Q: The target is a phage protein from Eubacteriales, or possibly one domain of it: MEELEFIKNERLRLQETYLKEAKNIWTNFEGLEADKKHKKSYNEYRNKDYFLEGLQAKIEDILKDIDYYKGNK

The starting binder is an antibody Fv: VH: EVQLVESGGGLIQPGGSLRLSCAASGFTFSSSDMSWVRQAPGKGLEWVSVIGTGGSTKYADSVKGRFTISRDNSKNTLYLQMSSLRAEDTAVYYCARDTGLYLDYWGQGTMVTVSS VL: DIQMTQSPFTLSASVGDRVTITCRASQSVFKFLNWYQQKPGKAPKLLIYAVSTLYSGVPSRFSGSESGTDFTLTISSLQPEDFATYYCQQELSSPYTFGQGTKVEIK

Predicted structure:
């Protein structure tokens, strides 16, 4: 399903963006400052990804139901 | 299709100089970090250097001061200028696209042999 | 510098075997741990990045995990095309060091 693949790819893009930010934080900062910056970056990433995670799960459930009904009919 | 093609390898005497080139195509070269990784015959992989999109550079200690990584974004080409070459620099040299997290595309390598 | 120590050095296995390769970092690398596959005469190929994220097109029989500074690459059922040398790499801080490699051979 083209929509499912698009969502999965967007989630990977969000993850990679976050990981690059985290690498920059840990390379250029330390101690409490690094912890604060990292926590903020992680929370922003999780907020964006949370919506897509739910949407992906709903689409996967729909596809599973379709396969079930095909197999029973 | 992403392609990376290294060239410029060969046989060189110790103390000599050699410039490697890596021709890139199939992606926006100027938006990607680029790395050199080498592999001595029968040995493992050794990271050599990276150049960032803004021109920042980093080097392995074993080559620092002797090798210079550079890029020409107008020619989609990565370079490695090697000088004061030693026998231990003998290796296949790979260029690789560096996303900042991993090396996802690699060339097939060019062989540099440093021998008397 | 961060040293990456792989074990075993060489592993003999049969098609269908579950294969486990271990990589130990000398200090924390957070999630910046990658796995590459290399066949003789070929350039390395990325398999896994960020400890456990499969790169595009990589079969699901490959998986990665961590426990502290120990990292594991697992092949759940070895296939003929999986006989190769595998390298871990940390990409947290320069120099972005590789492990020494693990060669997976036919038993």
């Amino acid at each position: 399903m083209e929509e499912l693949e698009f969502i999965k790819n967007e989630r990977l893009r969000l993850q990679e963006t976050y990981l690059k930010e985290a690498k920059n934080i840990w390379t250029n900062f330390e101690g409490l400052e690094a912890d604060k910056k990292h926590k903020k970056s992680y929370n922003e990433y999780r907020n964006k990804d949370y919506f897509l995670e739910g949407l992906q799960a709903k689409i996967e459930d729909i596809l599973k139901d379709i396969d079930y009904y095909k197999g029973n009919k | 299709e992403v392609q990376l093609v290294e060239s410029g390898g060969g046989l060189i005497q110790p103390g000599g100089s050699l410039r490697l080139s890596c021709a890139a195509s199939g992606f926006t070269f100027s938006s990607s970090d680029m790395s050199w990784v080498r592999q001595a015959p029968g040995k493992g992989l050794e990271w050599v250097s990276v150049i960032g999109t803004g021109g920042s550079t980093k080097y392995a200690d074993s080559v620092k001061g002797r090798f210079t990584i550079s890029r020409d974004n107008s020619k989609n080409t990565l370079y490695l200028q090697m000088s004061s070459l030693r026998a231990e620099d003998t290796a296949v040299y790979y260029c690789a696209r560096d996303t900042g997290l991993y090396l996802d595309y690699w060339g097939q390598g060019t062989m540099v042999t440093v021998s008397s | 510098d961060i040293q990456m120590t792989q074990s075993p050095f060489t592993l003999s296995a049969s098609v269908g075997d579950r294969v486990t390769i271990t990589c130990r970092a000398s200090q924390s690398v957070f999630k910046f741990l990658n796995w590459y596959q290399q066949k003789p005469g070929k350039a390395p190929k990325l398999l896994i990045y960020a400890v456990s994220t499969l790169y595009s097109g990589v079969p699901s029989r490959f998986s990665g995990s961590e426990s502290g500074t120990d990292f594991t690459l697992t092949i759940s059922s070895l296939q003929p095309e999986d006989f190769a040398t595998y390298y871990c790499q940390q990409e947290l801080s320069s120099p972005y060091t590789f492990g020494q490699g693990t060669k997976v051979e036919i038993k």

How does it sit?

A: Every structure and binding outcome here is a computational estimate, and none has been measured. Numbering runs sequentially along each chain. The antibody lies against a helical stretch of the target. Heavy residues 99 to 102, in CDR-H3, meet target Glu16, Leu19, Lys20 and Lys23, while the light chain reaches target Gln15, Glu16, Leu19, Ala22, Lys23 and His38. The best design so far serves as the parent sequence for each variant.

Q: Heavy Tyr102 hydrogen-bonds to target Glu16 and rests against it, while light Tyr96 grazes target Lys23. What about Tyr102 to Val with Tyr96 to Asn?

A: Predicted binding is much weaker, and no reliable pose emerges. Valine cannot supply that hydrogen bond, though either replacement could be responsible.

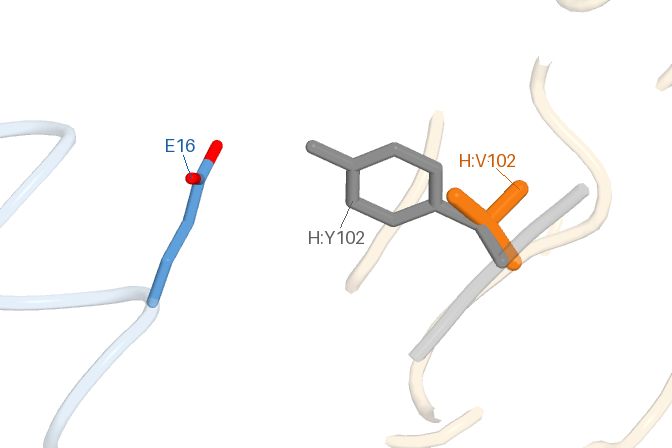
Heavy Tyr102 to Val beside target Glu16, with the old side chain gray, the new one orange and the target blue. The close-ups each come from a single predicted structure, whose polar contacts are dashed; the text follows the consensus of the predictions, so the two can differ.

Q: Light Phe32, in CDR-L1, covers target Leu19, Ala22 and Lys23. How does Phe32 to Val fare?

A: It comes out behind in the prediction, with its placement uncertain. Valine is probably too small to span that patch.

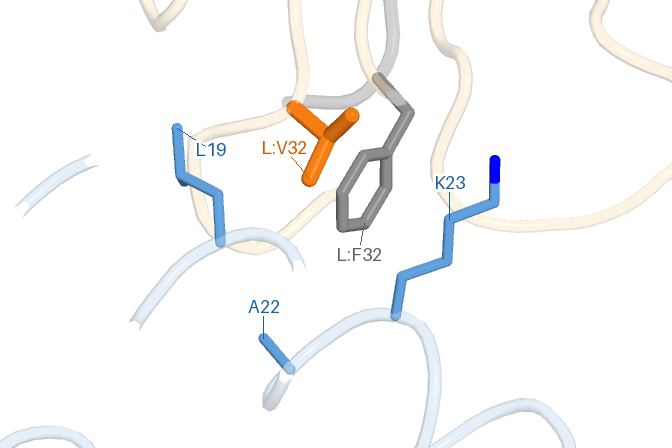
Light Phe32 to Val with target Leu19, Ala22 and Lys23.

Q: Light Lys31 only brushes target Leu19. What does Lys31 to Arg do?

A: It is predicted to be harmful. The charge is conserved, and with no dependable pose the cause stays unclear.

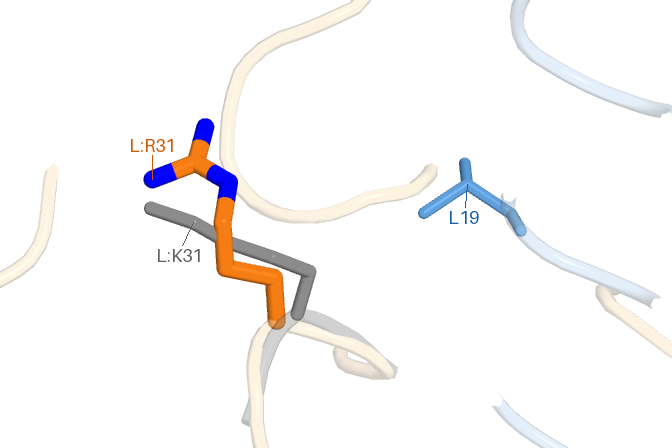
Light Lys31 to Arg, overlaid on the parent's pose, near target Leu19.

Q: Heavy Leu101 nestles among target Glu16, Leu19 and Lys20. And Leu101 to Phe?

A: Predicted binding is reduced, and the pose is unresolved. A rigid ring may fit poorly in the space leucine fills.

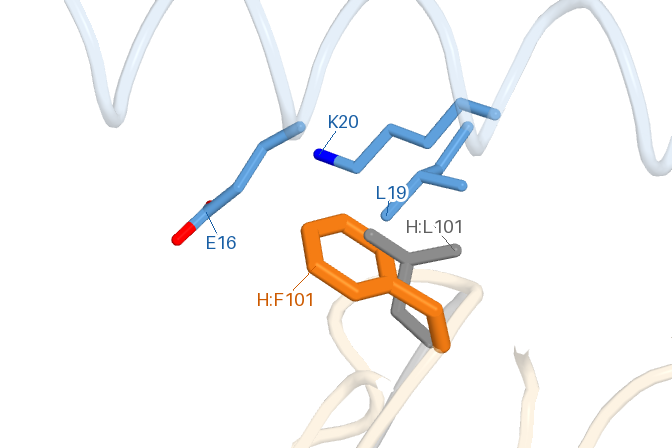
Heavy Leu101 to Phe, overlaid on the parent's pose, with target Glu16, Leu19 and Lys20.

Q: The backbones of heavy Thr99 and Gly100 hydrogen-bond to target Lys20 and Lys23, respectively. What if Thr99 to Arg and Gly100 to Glu join light Phe32 to Asp, at the ring over target Leu19, Ala22 and Lys23?

A: This is expected to be a far weaker binder, with no settled pose. A charge against hydrophobic Leu19 is plausibly costly, but the three effects cannot be separated.

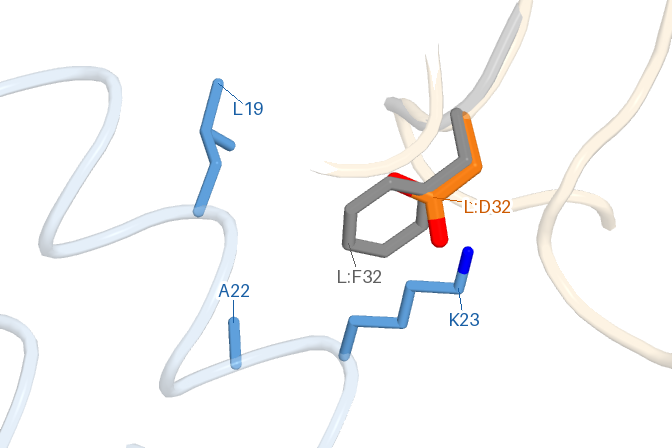
Light Phe32 to Asp, overlaid on the parent's pose, with target Leu19, Ala22 and Lys23.

Q: What about heavy Gly100 to Asn with Tyr102 to Leu, at the residues bonding to target Lys23 and Glu16?

A: The pair falls far behind in the prediction and cannot be placed reliably. Leucine lacks the hydroxyl for Glu16, and asparagine may also strain the loop.

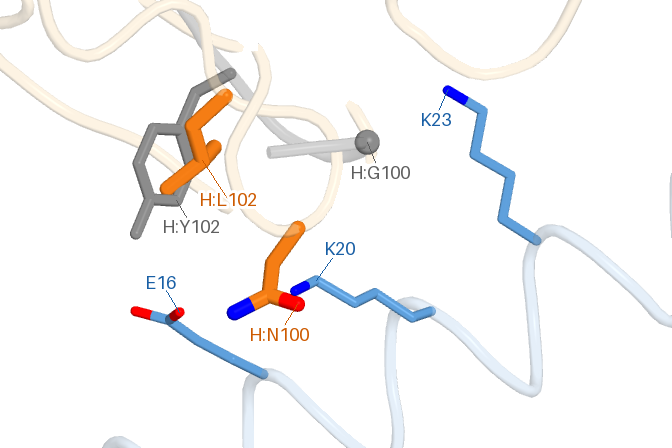
Heavy Tyr102 to Leu and Gly100 to Asn, overlaid on the parent's pose, with target Glu16, Lys20 and Lys23.

Q: Light Ala50 grazes target Leu19, light Glu91 bonds through its backbone to target Lys23, and light Leu92 skims target Lys23, Trp26 and Thr27. How do Ala50 to Ile, Glu91 to Gln and Leu92 to Arg fare together?

A: Predicted binding is stronger, and this becomes the parent sequence. Ile50 presses against Leu19, Gln91 keeps the backbone bond, and Arg92 lies against Trp26. Light Phe30 trades target His38 for Leu19 and Trp26, light Phe32 trades target Ala22 for Trp26, and light Tyr49 loses its packing with target Glu16. Fuller burial of Leu19 and Trp26 probably helps, though no single replacement can be credited.

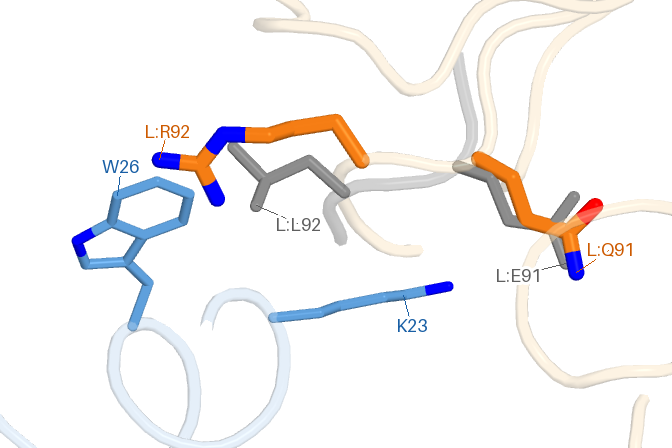
Light Leu92 to Arg and Glu91 to Gln with target Lys23 and Trp26.

Q: With light Gln91 bonded to target Lys23 and Arg92 against target Trp26, what follows from Gln91 to Asp plus Arg92 to Leu?

A: Predicted binding drops sharply, leaving no trustworthy pose. Arginine's flat, charged tip suits a tryptophan ring, so its loss may matter, but Asp91 could contribute too.

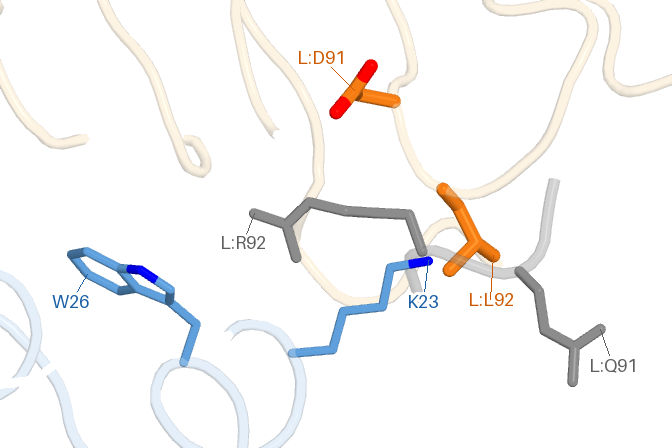
Light Arg92 to Leu and Gln91 to Asp with target Lys23 and Trp26.

Q: Light Phe32 now contacts target Leu19, Lys23 and Trp26. What about Phe32 to Tyr?

A: It is predicted to be helpful and is carried forward. The ring keeps all three contacts and gains hydrogen bonds to the backbone of Leu19 and Lys23, although light Thr53 eases off target Leu12. The hydroxyl likely anchors a ring that already fits.

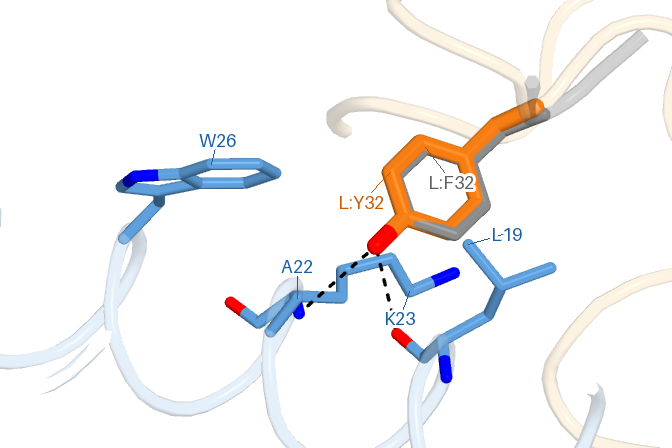
Light Phe32 to Tyr with target Leu19, Ala22, Lys23 and Trp26.

Q: Light Ser94, in CDR-L3, has no consistent contact with the target. What does Ser94 to Pro do?

A: Predicted binding is essentially unchanged, so the parent sequence stays. Proline makes no lasting contact either.

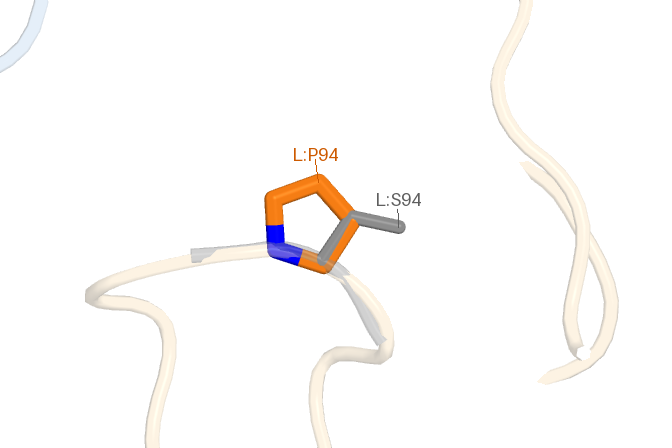
Light Ser94 to Pro, with no target residue close enough to draw.

Q: Light Tyr49, in the framework, hydrogen-bonds to target Glu16. What if Tyr49 to Met accompanies light Ser94 to Pro, away from the target?

A: This variant comes out ahead in the prediction, and both replacements are kept. Met49 only brushes target Leu12 and Glu16, and Pro94 stays clear. Since proline alone makes little difference, methionine is the likelier cause, but the contacts do not explain the gain.

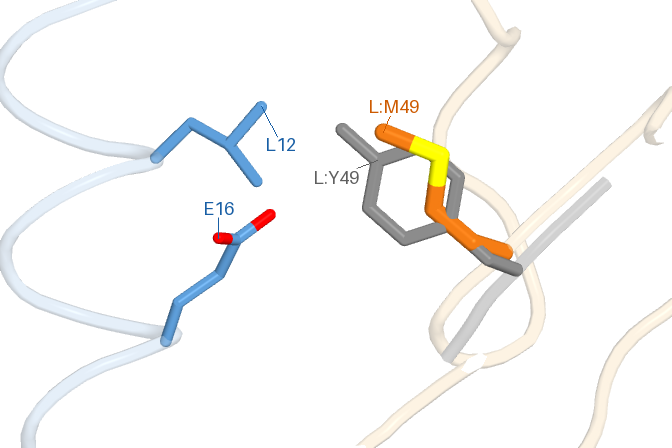
Light Tyr49 to Met with target Leu12 and Glu16.

Q: Heavy Tyr102 still bonds to target Glu16, and light Phe30 touches target Leu19 and Trp26. What about Tyr102 to Asp with Phe30 to His?

A: A much weaker binder is expected. Asp102 has no stable contact, and His30 keeps only Trp26. Glu16 may repel the aspartate, and polar histidine is probably a poorer partner for Leu19.

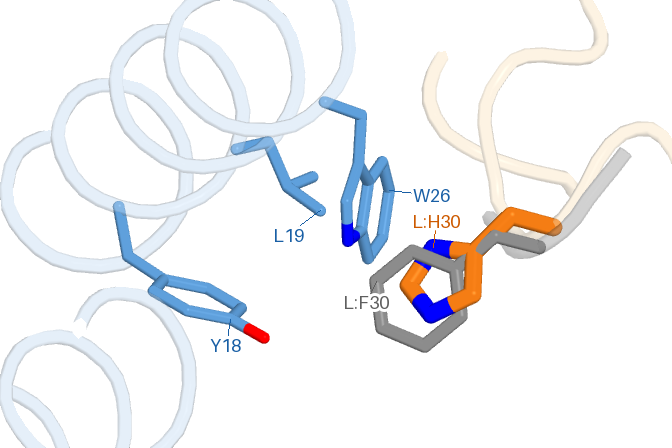
Light Phe30 to His with target Tyr18, Leu19 and Trp26.

Q: How do heavy Thr99 to Arg and Gly100 to Thr fare, at the backbone bonds to target Lys20 and Lys23?

A: Predicted binding is weaker. Thr100 keeps the Lys23 bond and leans on Lys20, and light Tyr96 gains a hydrogen bond to Lys23, but Arg99 only grazes Lys20. The lost backbone bond may outweigh those additions.

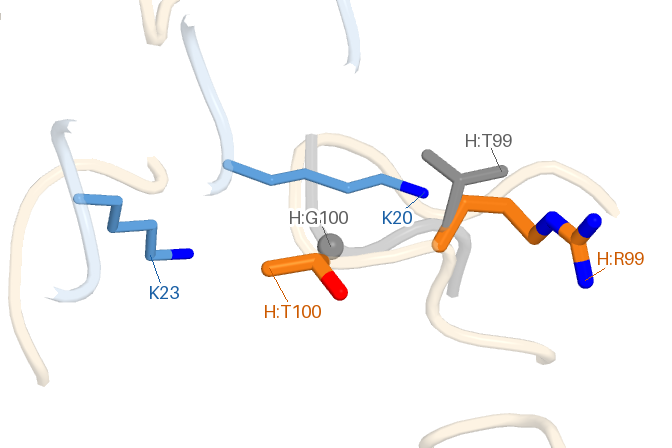
Heavy Gly100 to Thr and Thr99 to Arg with target Lys20 and Lys23.

Q: Light Met49 lightly touches target Leu12 and Glu16. And Met49 to Lys?

A: It is predicted to be harmless but no real gain, so methionine stays. Lys49 forms a salt bridge with Glu16, perhaps repaying only the cost of shedding water.

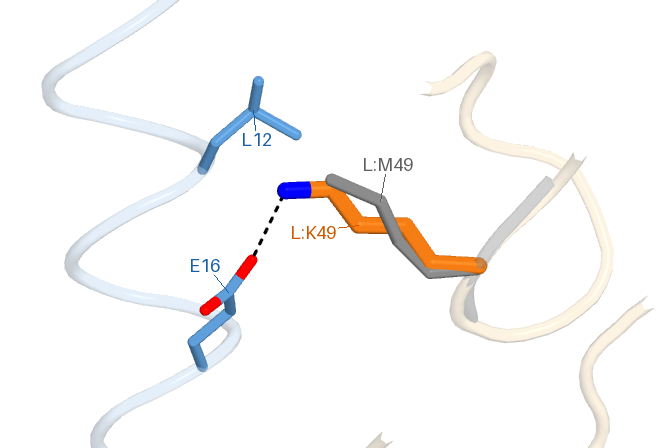
Light Met49 to Lys with target Leu12 and Glu16.

Q: Light Tyr32 bonds to the target backbone and covers Leu19, Lys23 and Trp26. Light Thr53 skims target Leu12 and Gln15, and light Tyr96 skims target Lys23. What about Tyr32 to Trp, Thr53 to Asp and Tyr96 to Phe?

A: Predicted binding is greatly reduced, with no clear pose. Tryptophan is bulkier and lacks the anchoring hydroxyl, though the other replacements may share the blame.

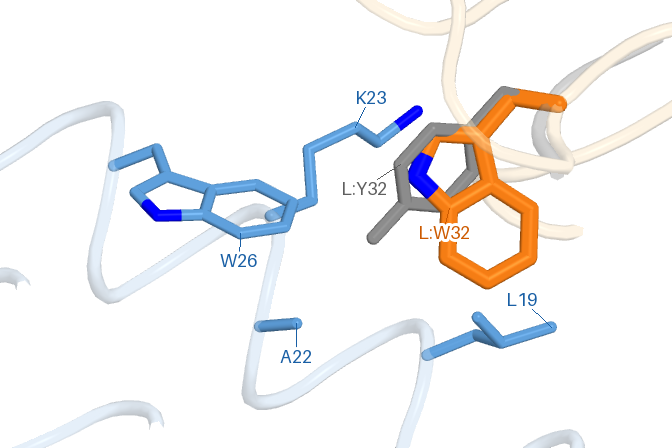
Light Tyr32 to Trp, overlaid on the parent's pose, with target Leu19, Ala22, Lys23 and Trp26.

Q: Heavy Thr99 holds target Lys20 through its backbone. What does Thr99 to Glu alone do?

A: It comes out behind in the prediction. The backbone bond survives and no salt bridge appears, so the contacts leave the loss unexplained.

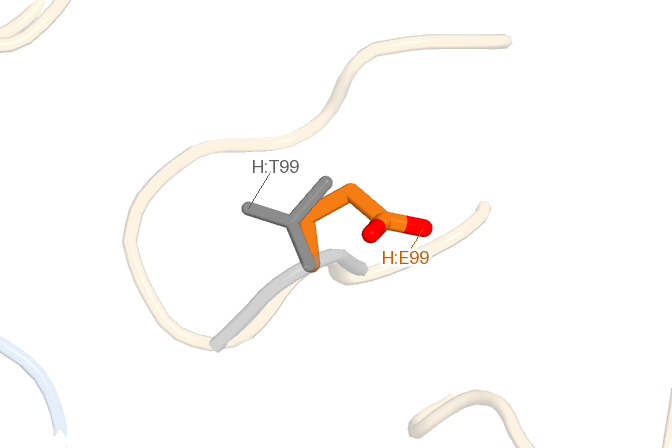
Heavy Thr99 to Glu, with no target residue close enough to draw.

Q: Light Phe30 spans target Leu19 and Trp26. What about Phe30 to Leu?

A: The replacement is predicted to be harmful. Leu30 reaches only Trp26, and light Tyr32 loses its bond to the backbone of target Lys23. Phenylalanine probably both bridges the patch and steadies Tyr32.

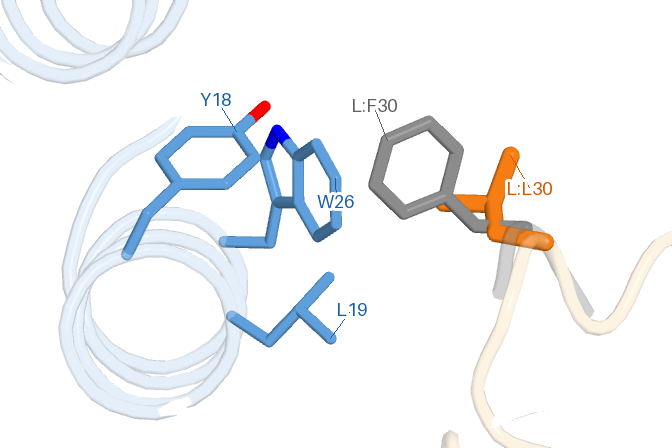
Light Phe30 to Leu with target Tyr18, Leu19 and Trp26.

Q: Light Arg92 lies against target Trp26. How does Arg92 to Tyr fare?

A: Predicted binding is far weaker. Tyr92 still meets Trp26, but light Phe30 loses target Leu19. The ring may displace its neighbor, and arginine's attraction to the tryptophan face would also be lost.

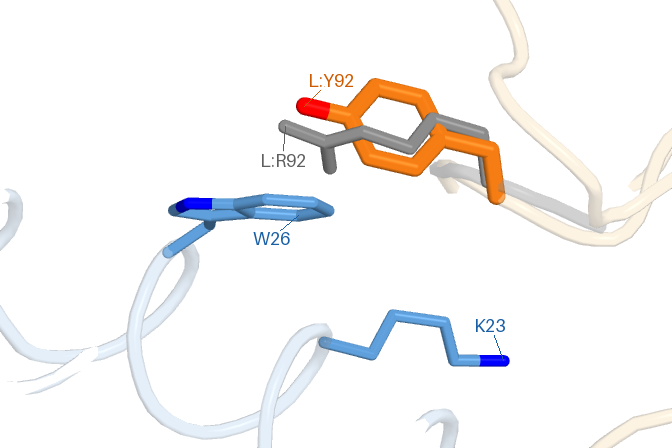
Light Arg92 to Tyr with target Lys23 and Trp26.

Q: Which design is best overall?

A: It carries light Phe32 to Tyr, Tyr49 to Met, Ala50 to Ile, Glu91 to Gln, Leu92 to Arg and Ser94 to Pro, with the heavy chain unchanged. Its predicted binding is far stronger than the starting design's, and its modelled interface is moderately confident.

Its sequence is: VH: EVQLVESGGGLIQPGGSLRLSCAASGFTFSSSDMSWVRQAPGKGLEWVSVIGTGGSTKYADSVKGRFTISRDNSKNTLYLQMSSLRAEDTAVYYCARDTGLYLDYWGQGTMVTVSS VL: DIQMTQSPFTLSASVGDRVTITCRASQSVFKYLNWYQQKPGKAPKLLIMIVSTLYSGVPSRFSGSESGTDFTLTISSLQPEDFATYYCQQQRSPPYTFGQGTKVEIK

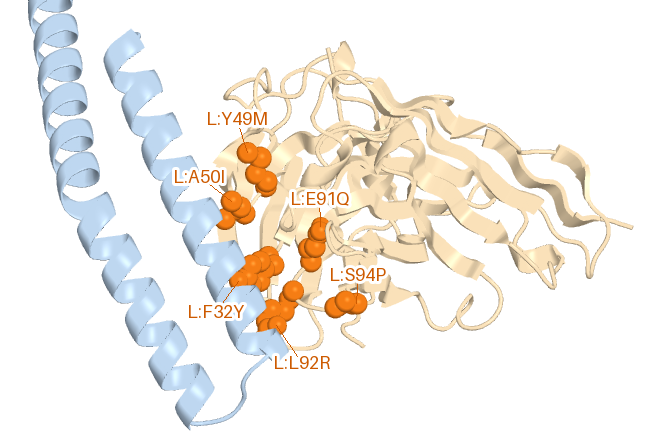
The final complex, with the target pale blue, the binder pale orange and the side chains that differ from the start as orange spheres.

Q: What does this target want from a binder?

A: The predictions favor close coverage of target Leu19 and Trp26. Light Phe30 bridges them, light Tyr32 adds a ring with a hydroxyl for the target backbone, and light Arg92 lies against Trp26. Light Lys31 and Ile50 also enclose Leu19, with Ile50 reaching target Gln15.

They also favor the original CDR-H3: small residues at heavy 99 and 100 with backbone bonds to target Lys20 and Lys23, leucine at 101, and tyrosine at 102 for target Glu16. Light Gln91 supplies another backbone bond to Lys23. There is more freedom at light 49, where methionine and lysine fare alike, and at light 94.

The predictions argue against shrinking the rings at light 30 and 32, introducing rings at heavy 101 or light 92, and putting arginine at light 31 or charge at heavy 99. Every variant replacing heavy Tyr102 also falls far behind in the prediction, though always alongside another replacement.